# Reading the interface between a minibinder and a flavodoxin-like protein

The target, a flavodoxin-like fold domain-containing protein from Sutterellaceae: MYFNMGSRNILLQVFHPHWFESRANKRLAAAARRVTSLSFQQMETQYGDYLERVDVERERVRIQNADILVMQFPIWSMTFPATVKTYLDTVWFSDFGAPKKVLPGKRLMLAVTTELGDADYSASGRIGHTLEELLLPLTLSARLAGVEVLGIDAFYGAMRMSQTELERASDNYVRKLDELSRLPKK

The starting design, a 63-residue minibinder: MKRITKAELKADQDLGQLYEQMQEHKAAGDSADNRRAVAKLASRIRRFIRALGYTQDFDELLR

This is the structural model for those sequences.
Amino acid sequence: MYFNMGSRNILLQVFHPHWFESRANKRLAAAARRVTSLSFQQMETQYGDYLERVDVERERVRIQNADILVMQFPIWSMTFPATVKTYLDTVWFSDFGAPKKVLPGKRLMLAVTTELGDADYSASGRIGHTLEELLLPLTLSARLAGVEVLGIDAFYGAMRMSQTELERASDNYVRKLDELSRLPKK
Amino acid sequence: MKRITKAELKADQDLGQLYEQMQEHKAAGDSADNRRAVAKLASRIRRFIRALGYTQDFDELLR
């Protein structure tokens, strides 16, 4: 079952440097679109590879119309893709660096895919740091804007998942999004 | 007075997605869950259309 009965409206924004070539992120996004009252954007398809055509005021209307923001992206050069930073700087924090009024009270979840496994993203792993540590600039920016950070839904090793593994990951993603839609109003 | 047609609503990237979901719940049957989903989606569409500056009776538009 892919519709939900929760009362929270979700805005899913996918940021991906090579969206058309993505297998995992496309599959996760396709599954997420079955969640009732979830609105979907692929940011680079809509606004260009550098978000150069972003419609700032339309984006703020989208944020206003949502209770929960989900940013989905692959780890890219050890952090979020450059377009996430562009989006924050132009939509969330434009004009004098102050957060825009549509942000306070929103909730944010990150849906993050990686090439490496979960053990690699640990103090004793090859990376030596967790995803939470690598994404601090994003989560701290969200908190500065008055956005509650719900956490990271991580899809470790997603680029190497079999079709069966990716289907399971997609089902888990839908269940997580359903859970978010049931959160009490803030 | 700014108005939107049903054709324009269905073609809109944001409104069209929500409208399609609403119609799917209507088609899925007359259950309490489906009625609740339809009401929530209609409310979200109405808020979005008003934020875009449209001021019209939305009952017929969302049928």
């Amino acid at each position: 079952m892919y519709f939900n009965m929760g009362s929270r409206n979700i805005l899913l924004q996918v940021f991906h440097p090579h969206w058309f070539e993505s297998r995992a992120n496309k599959r996760l996004a396709a599954a997420a679109r079955r969640v009732t009252s979830l609105s979907f954007q692929q940011m680079e398809t809509q606004y260009g590879d550098y978000l150069e055509r972003v419609d700032v005021e339309r984006e703020r209307v989208r944020i206003q119309n949502a209770d929960i923001l989900v940013m989905q992206f692959p780890i890219w050069s050890m952090t979020f893709p450059a377009t996430v930073k562009t989006y924050l700087d132009t939509v969330w924090f434009s004009d004098f660096g102050a957060p825009k009024k549509v942000l306070p009270g929103k909730r944010l979840m990150l849906a993050v895919t990686t090439e490496l496994g979960d053990a690699d993203y640990s103090a004793s792993g090859r990376i030596g740091h967790t995803l939470e540590e690598l994404l601090l600039p994003l989560t701290l920016s969200a908190r500065l804007a008055g956005v509650e950070v719900l956490g990271i839904d991580a899809f470790y090793g997603a680029m190497r998942m079999s079709q069966t593994e990716l289907e399971r990951a997609s089902d888990n993603y839908v269940r997580k999004l359903d859970e978010l839609s049931r959160l009490p109003k803030k | 007075m700014k108005r939107i047609t049903k054709a324009e609503l269905k073609a809109d990237q944001d409104l069209g997605q929500l409208y399609e979901q609403m119609q799917e719940h209507k088609a899925a049957g007359d259950s309490a869950d489906n009625r609740r989903a339809v009401a929530k989606l209609a409310s979200r569409i109405r808020r979005f259309i008003r934020a875009l500056g449209y001021t019209q009776d939305f009952d017929e538009l969302l049928r």

The site ran from the target's N-terminal loop, across the T36–S37 loop and the strand that follows it, to a helical face carrying R58, V61, R62 and N65. At that face, the binder's D12 and D14 formed salt bridges with the arginines, and its F48 and L52 added nonpolar contact. The binder's Q17, Q21 and H25, on helix 2, hydrogen-bonded along the target's T36–F40 stretch, while its R44 reached from helix 3 to the target's N9, S37 and N65.

All structures and binding effects here were computed, and none was tested by experiment.

## Step 1: Q21K, D33E and K40Y

With Q21K, D33E and K40Y, the binder was predicted to hold the target far more firmly than the starting design did. On helix 2, Q21 had hydrogen-bonded to the target backbone at S37 and L38. K21 bonded to the backbone at R33, V35 and L38 and lay against T36. A lysine's ammonium group can donate to several carbonyl oxygens at once, which suits the end of a helix and its adjoining loop.

On helix 3, K40 had rested against the target's G6, whereas Y40 met F3 and S37 and hydrogen-bonded to N9. Binder position 33 remained peripheral, and L41 and R44 gave up some contacts. No single mutation could be credited, and all three were carried forward.

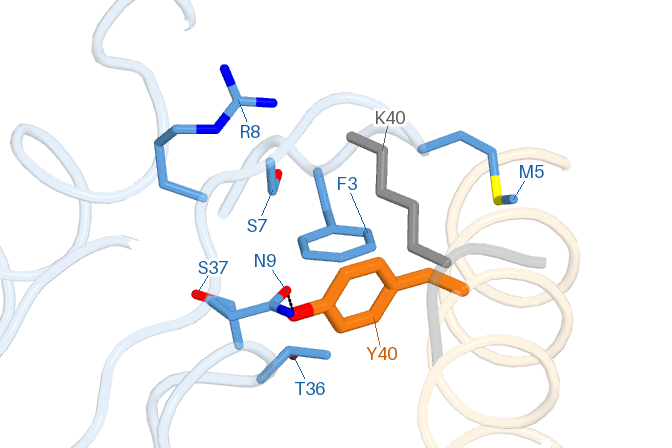
K40Y near the target's F3, N9 and S37, with the old side chain gray, the new one orange and target residues blue. These views use one predicted model apiece and draw its polar contacts as dashes; the text goes by what most predictions agree on, which may be fewer bonds.

## Step 2: R44I

On this prediction, R44I would make binding much weaker. The binder's R44 had lain against the target's N9 and hydrogen-bonded to S39 and the S37 backbone. Isoleucine kept only the N9 contact. Short and nonpolar, it probably left those polar groups without a partner, and it was not kept.

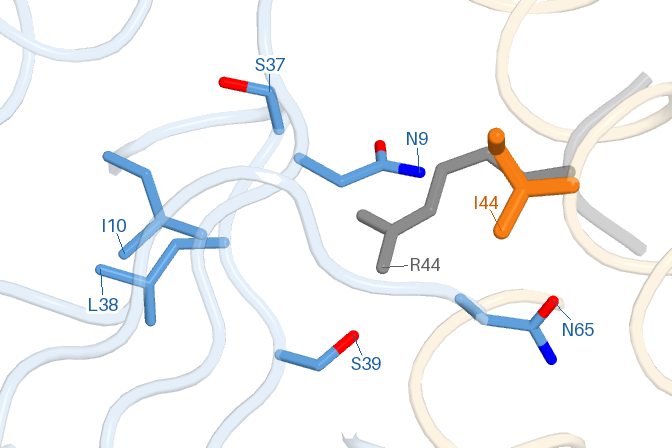
R44I beside the target's N9, S37 and S39.

## Step 3: A11R, K21Q and E33D

The predicted outcome for A11R, K21Q and E33D, against the best design so far, was a large loss. Binder position 11, on helix 1, made no lasting target contact with either residue, and D33 settled against the target's M1. Q21 bonded to the target backbone at L38 but no longer engaged R33, V35 or T36. That was the likeliest cause, though it was not isolated, and the set was dropped.

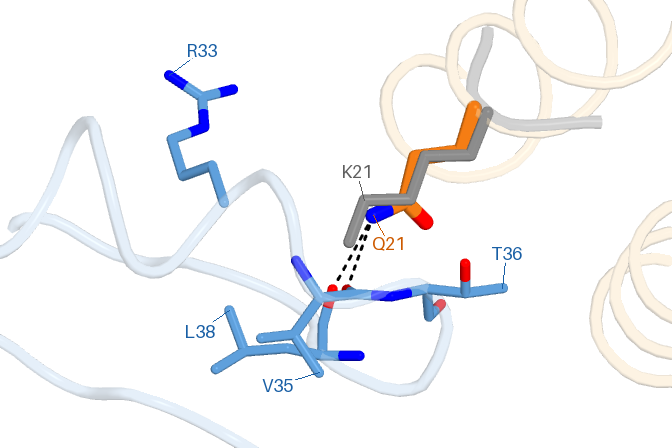
K21Q with the target's R33, V35, T36 and L38.

## Step 4: R47D

With R47D, the modeled binder held the target about as firmly as before. Arginine and aspartate at this helix 3 position both only grazed the target's N65, so reversing the charge apparently disturbed little. R47 stayed.

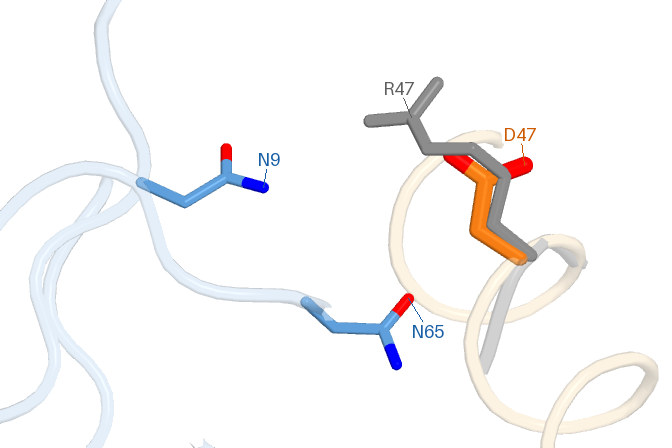
R47D near the target's N9 and N65.

## Step 5: R47F

R47F was predicted to weaken binding greatly, and was discarded. The variant could not be placed reliably on the target, and the loss of R47's faint contact with the target's N65 did not explain why. A position that accepted either charge did not necessarily accept an aromatic ring.

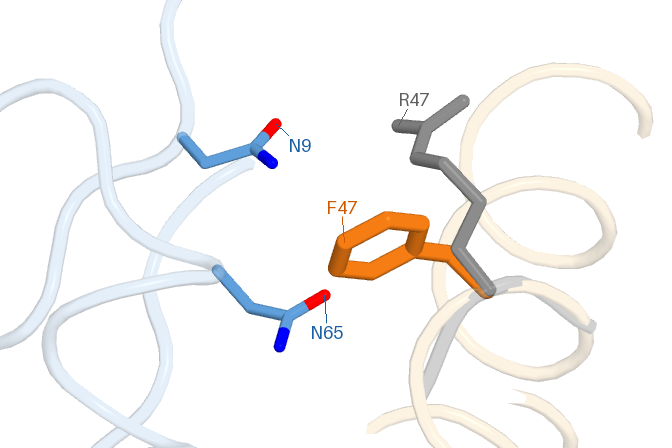
R47F, laid onto the earlier design's pose, near the target's N9 and N65.

## Step 6: R36K, Y40A and L41V

For R36K, Y40A and L41V, all on helix 3, the computed result was a large loss. K36 lacked the arginine's hydrogen bond to the target's F3 backbone, A40 lost the tyrosine's contacts with F3, N9 and S37, and V41 drew back from T36. The binder's K21 gained a bond to the T36 backbone, but shrinking three side chains together probably left helix 3 poorly seated. None was retained.

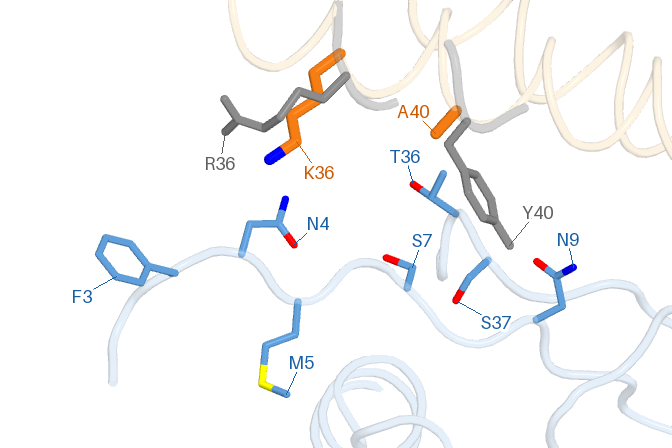
Y40A and R36K with the target's F3, N4, N9 and S37.

## Step 7: A51S

With A51S, the binder was expected to hold the target more firmly. A51, on helix 3, had only brushed the target's V61 and N65. Serine added a hydroxyl that hydrogen-bonded to N65, a plausible source of the gain because it supplied a polar partner with little extra bulk. This became the best design so far.

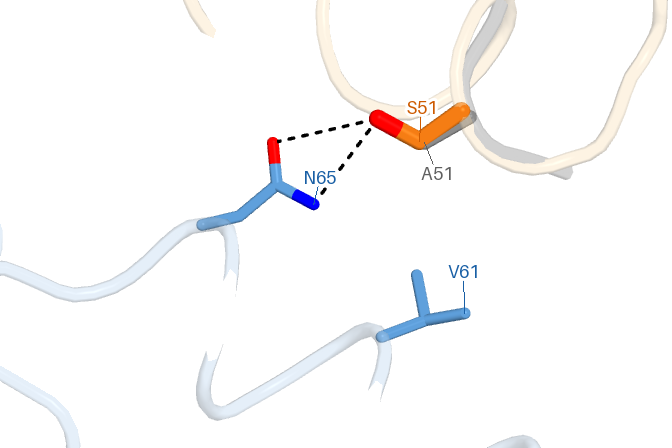
A51S next to the target's V61 and N65.

## Step 8: R36A

On this prediction, R36A would leave binding about the same. Alanine gave up the hydrogen bond to the target's F3 backbone, while the binder's Y40 gained contact with the target's M5. Either the bond was worth little or the new contact offset it. R36 remained in the design.

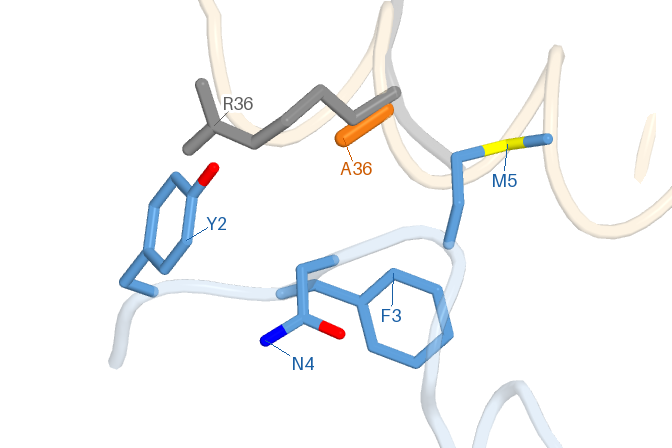
R36A beside the target's F3, N4 and M5.

## Step 9: K21Q, E33D and L41T

Compared with the best design so far, K21Q, E33D and L41T gave a large predicted loss. Q21 again kept only the bond to the target's L38 backbone, and neither D33 nor T41 stayed in contact. The binder's H25 also lost its bond to the target's T36, although R44 gained one to N9. The T36 loop had been released from several sides, which probably explained much of the decline. The set was rejected.

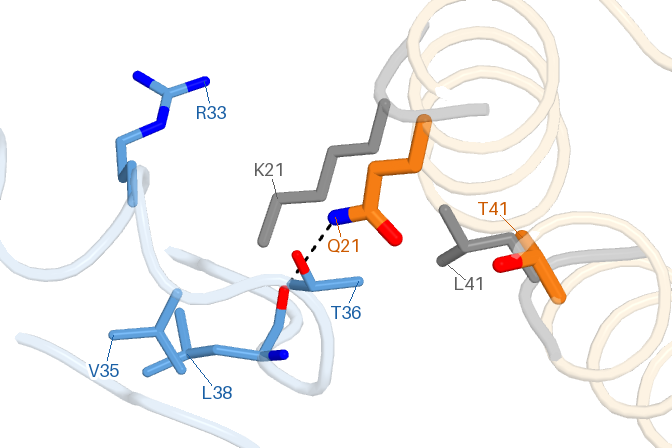
K21Q and L41T around the target's R33, V35, T36 and L38.

## Step 10: Q13E, R36A and Y40L

With Q13E, R36A and Y40L, the binder held the target less firmly in the model, and none was kept. E13, in the loop before helix 2, loosened the contact with the target's Q46. L40 met M5 but lost the tyrosine's contacts with F3, S7, T36 and S37 and its bond to N9. Since R36A alone had been neutral, suspicion fell on the other two, especially on leucine's lack of a broad ring and hydroxyl.

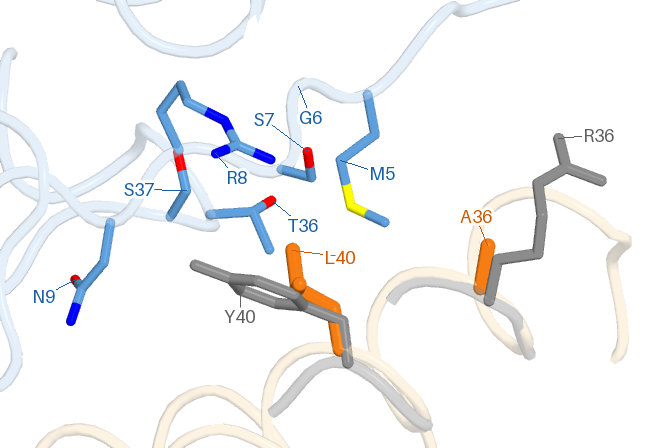
Y40L and R36A with the target's M5, S7, N9, T36 and S37.

## Step 11: Q13Y

Q13Y was predicted to make no real difference to binding. Tyrosine kept the contact with the target's Q46, added Q41 and hydrogen-bonded to the Q42 backbone. Meanwhile the binder's Q17 stopped resting against the target's F40, so the changes may have canceled. Q13 was retained.

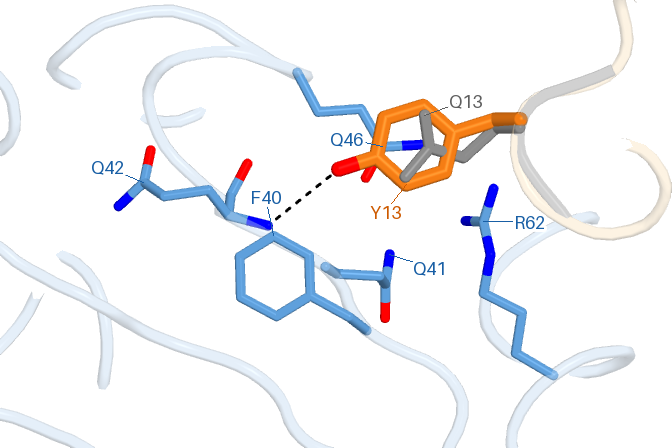
Q13Y among the target's Q41, Q42 and Q46.

## Step 12: K21M

The computed outcome for K21M was a loss. Methionine, similar in length to lysine, still lay against the target's T36 but made none of the backbone hydrogen bonds to R33, V35 and L38. This single mutation suggested that lysine's charged tip mattered beyond the space it filled. K21 stayed.

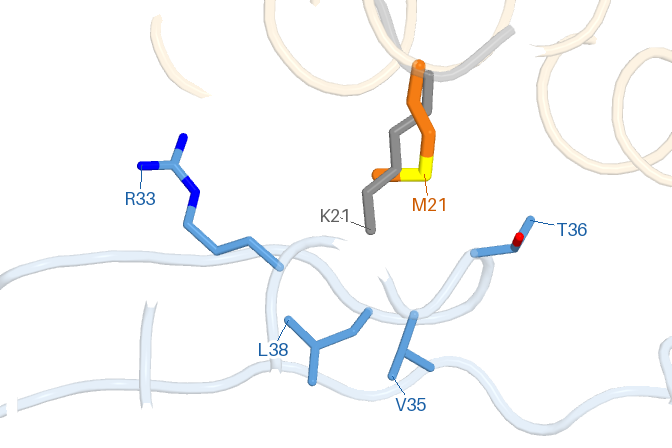
K21M facing the target's R33, V35, T36 and L38.

## Step 13: E33D, R36A and Y40H

With E33D, R36A and Y40H, the binder's predicted hold on the target weakened. Binder position 33 remained marginal, and A36 traded the bond to the target's F3 backbone for contact with M5. H40 preserved much of the ring contact and bonded to the M5 backbone, but lost N9 and T36. Histidine's shorter reach may have been responsible, though the combination left that uncertain. All three were set aside.

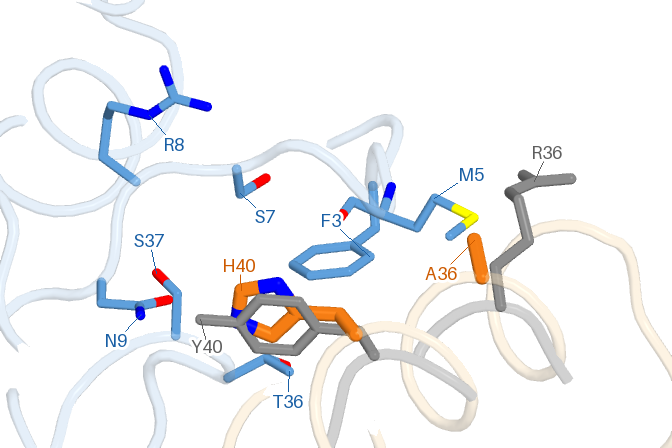
Y40H and R36A with the target's F3, M5, S7, N9 and S37.

## Step 14: R36V, A37V and L52F

On this prediction, R36V, A37V and L52F would make binding much weaker. V36 lost the bond to the target's F3 backbone, V37 still touched F3, and F52 reached V61 as well as R58. On helix 2, K21 lost its side-on contact with the target's T36, and H25 its hydrogen bond there. Added bulk may have shifted the binder, and valines also suit helices poorly. None was adopted.

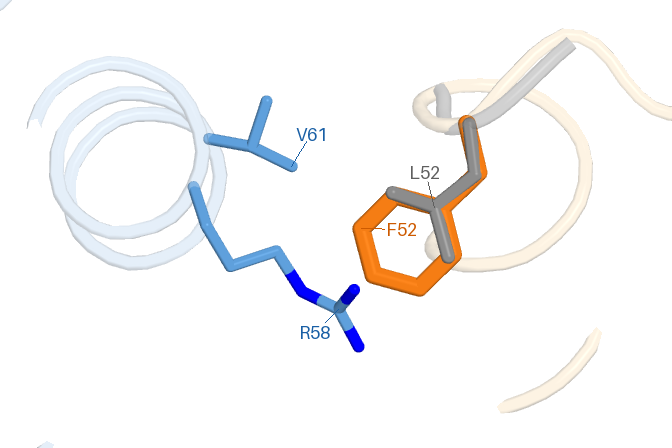
L52F against the target's R58 and V61.

## Step 15: L18N, H25V and R44K

L18N, H25V and R44K together brought a large predicted loss and were dropped. On helix 2, N18 gained a hydrogen bond to the target's S39, while V25 lost histidine's bond to T36. K44 reproduced arginine's contacts with N9, S37 and S39. Losing H25 was the most visible damage, but the contacts alone did not account for so large a decline.

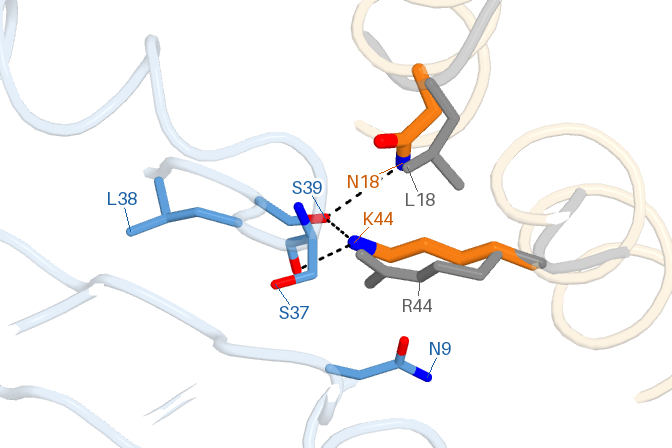
R44K and L18N near the target's N9, S37 and S39.

## Step 16: E33R

With E33R, the binder was modeled to hold the target about as firmly. Glutamate had skimmed the target's M1, Y2 and F3, and arginine skimmed only F3. Charge seemed to matter little at this edge of helix 3, and E33 stayed.

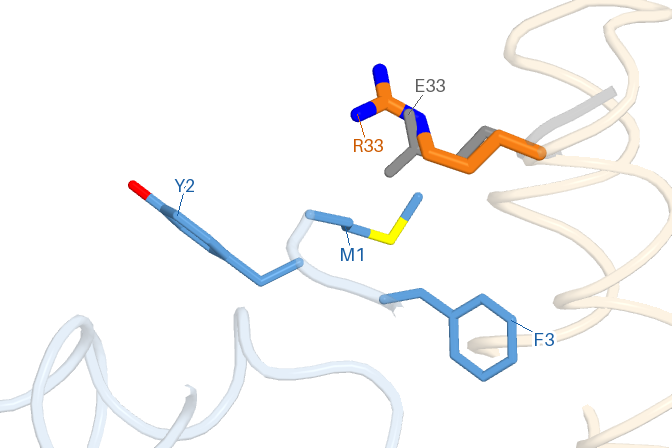
E33R near the target's M1, Y2 and F3.

## Step 17: R44I

R44I, now in the design carrying S51, was predicted to weaken binding sharply. Isoleucine again touched the target's N9 but lost the bonds to S37 and S39. A new bond from the binder's Y40 to the target's S7 backbone evidently did not compensate. The repeat reinforced the case for a hydrogen-bond donor here, and R44 was kept.

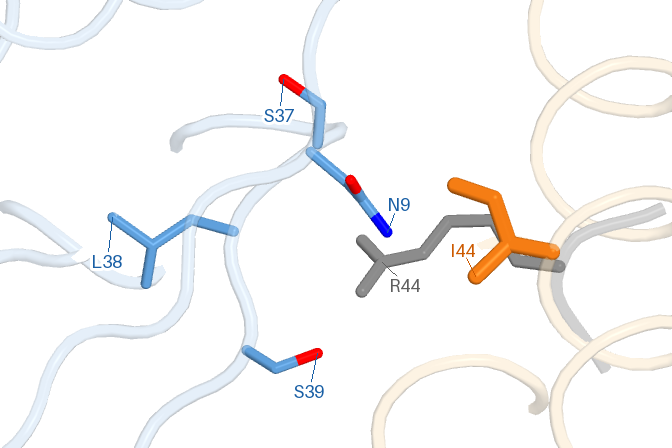
R44I with the target's N9, S37 and S39.

## Step 18: Q13F

For Q13F, the predicted outcome against the best design so far was a wash. Phenylalanine lay against the target's Q41 and Q46, while the binder's Q17 no longer rested on F40. As with tyrosine, a ring seemed to exchange one contact for another, and it was not carried forward.

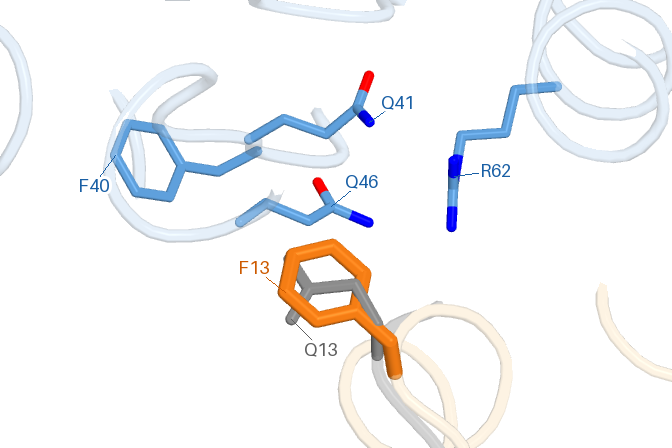
Q13F beside the target's F40, Q41 and Q46.

## What the target asks of a binder

The best design overall came from step 7 and carried Q21K, D33E, K40Y and A51S. It was predicted to bind far better than the starting design, and its interface was modeled with confidence.

Its sequence: MKRITKAELKADQDLGQLYEKMQEHKAAGDSAENRRAVAYLASRIRRFIRSLGYTQDFDELLR

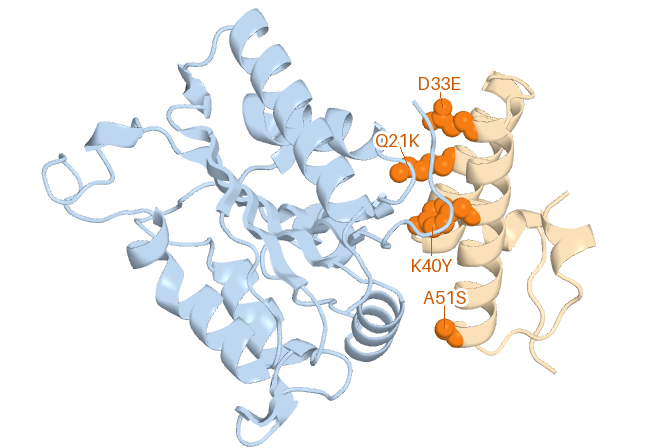
The final complex, with the target pale blue, the binder pale orange and side chains that differ from the start as orange spheres.

The predictions favored hydrogen-bond donors aimed at the target's loops and strand. The clearest cases were lysine at binder position 21, facing the backbone of R33, V35 and L38, and arginine at 44, reaching S37 and S39. A small hydroxyl at binder position 51 suited the target's N65. Tyrosine at 40, spanning the target's F3, N9 and S37, was also favored, as were H25 and L41 beside the target's T36, but those were only changed in combinations.

The binder's D12, D14, F48 and L52 stayed against the target's arginine-bearing helix, and Q17 stayed bonded to the target's F40 backbone. Their individual worth was not tested. Binder positions 13, 33, 36 and 47 each tolerated some single mutations without gaining from them.

The predictions argued against nonpolar replacements at binder positions 21 and 44, phenylalanine at 47, and combinations that shrank Y40 or loosened the hold on the target's T36 loop.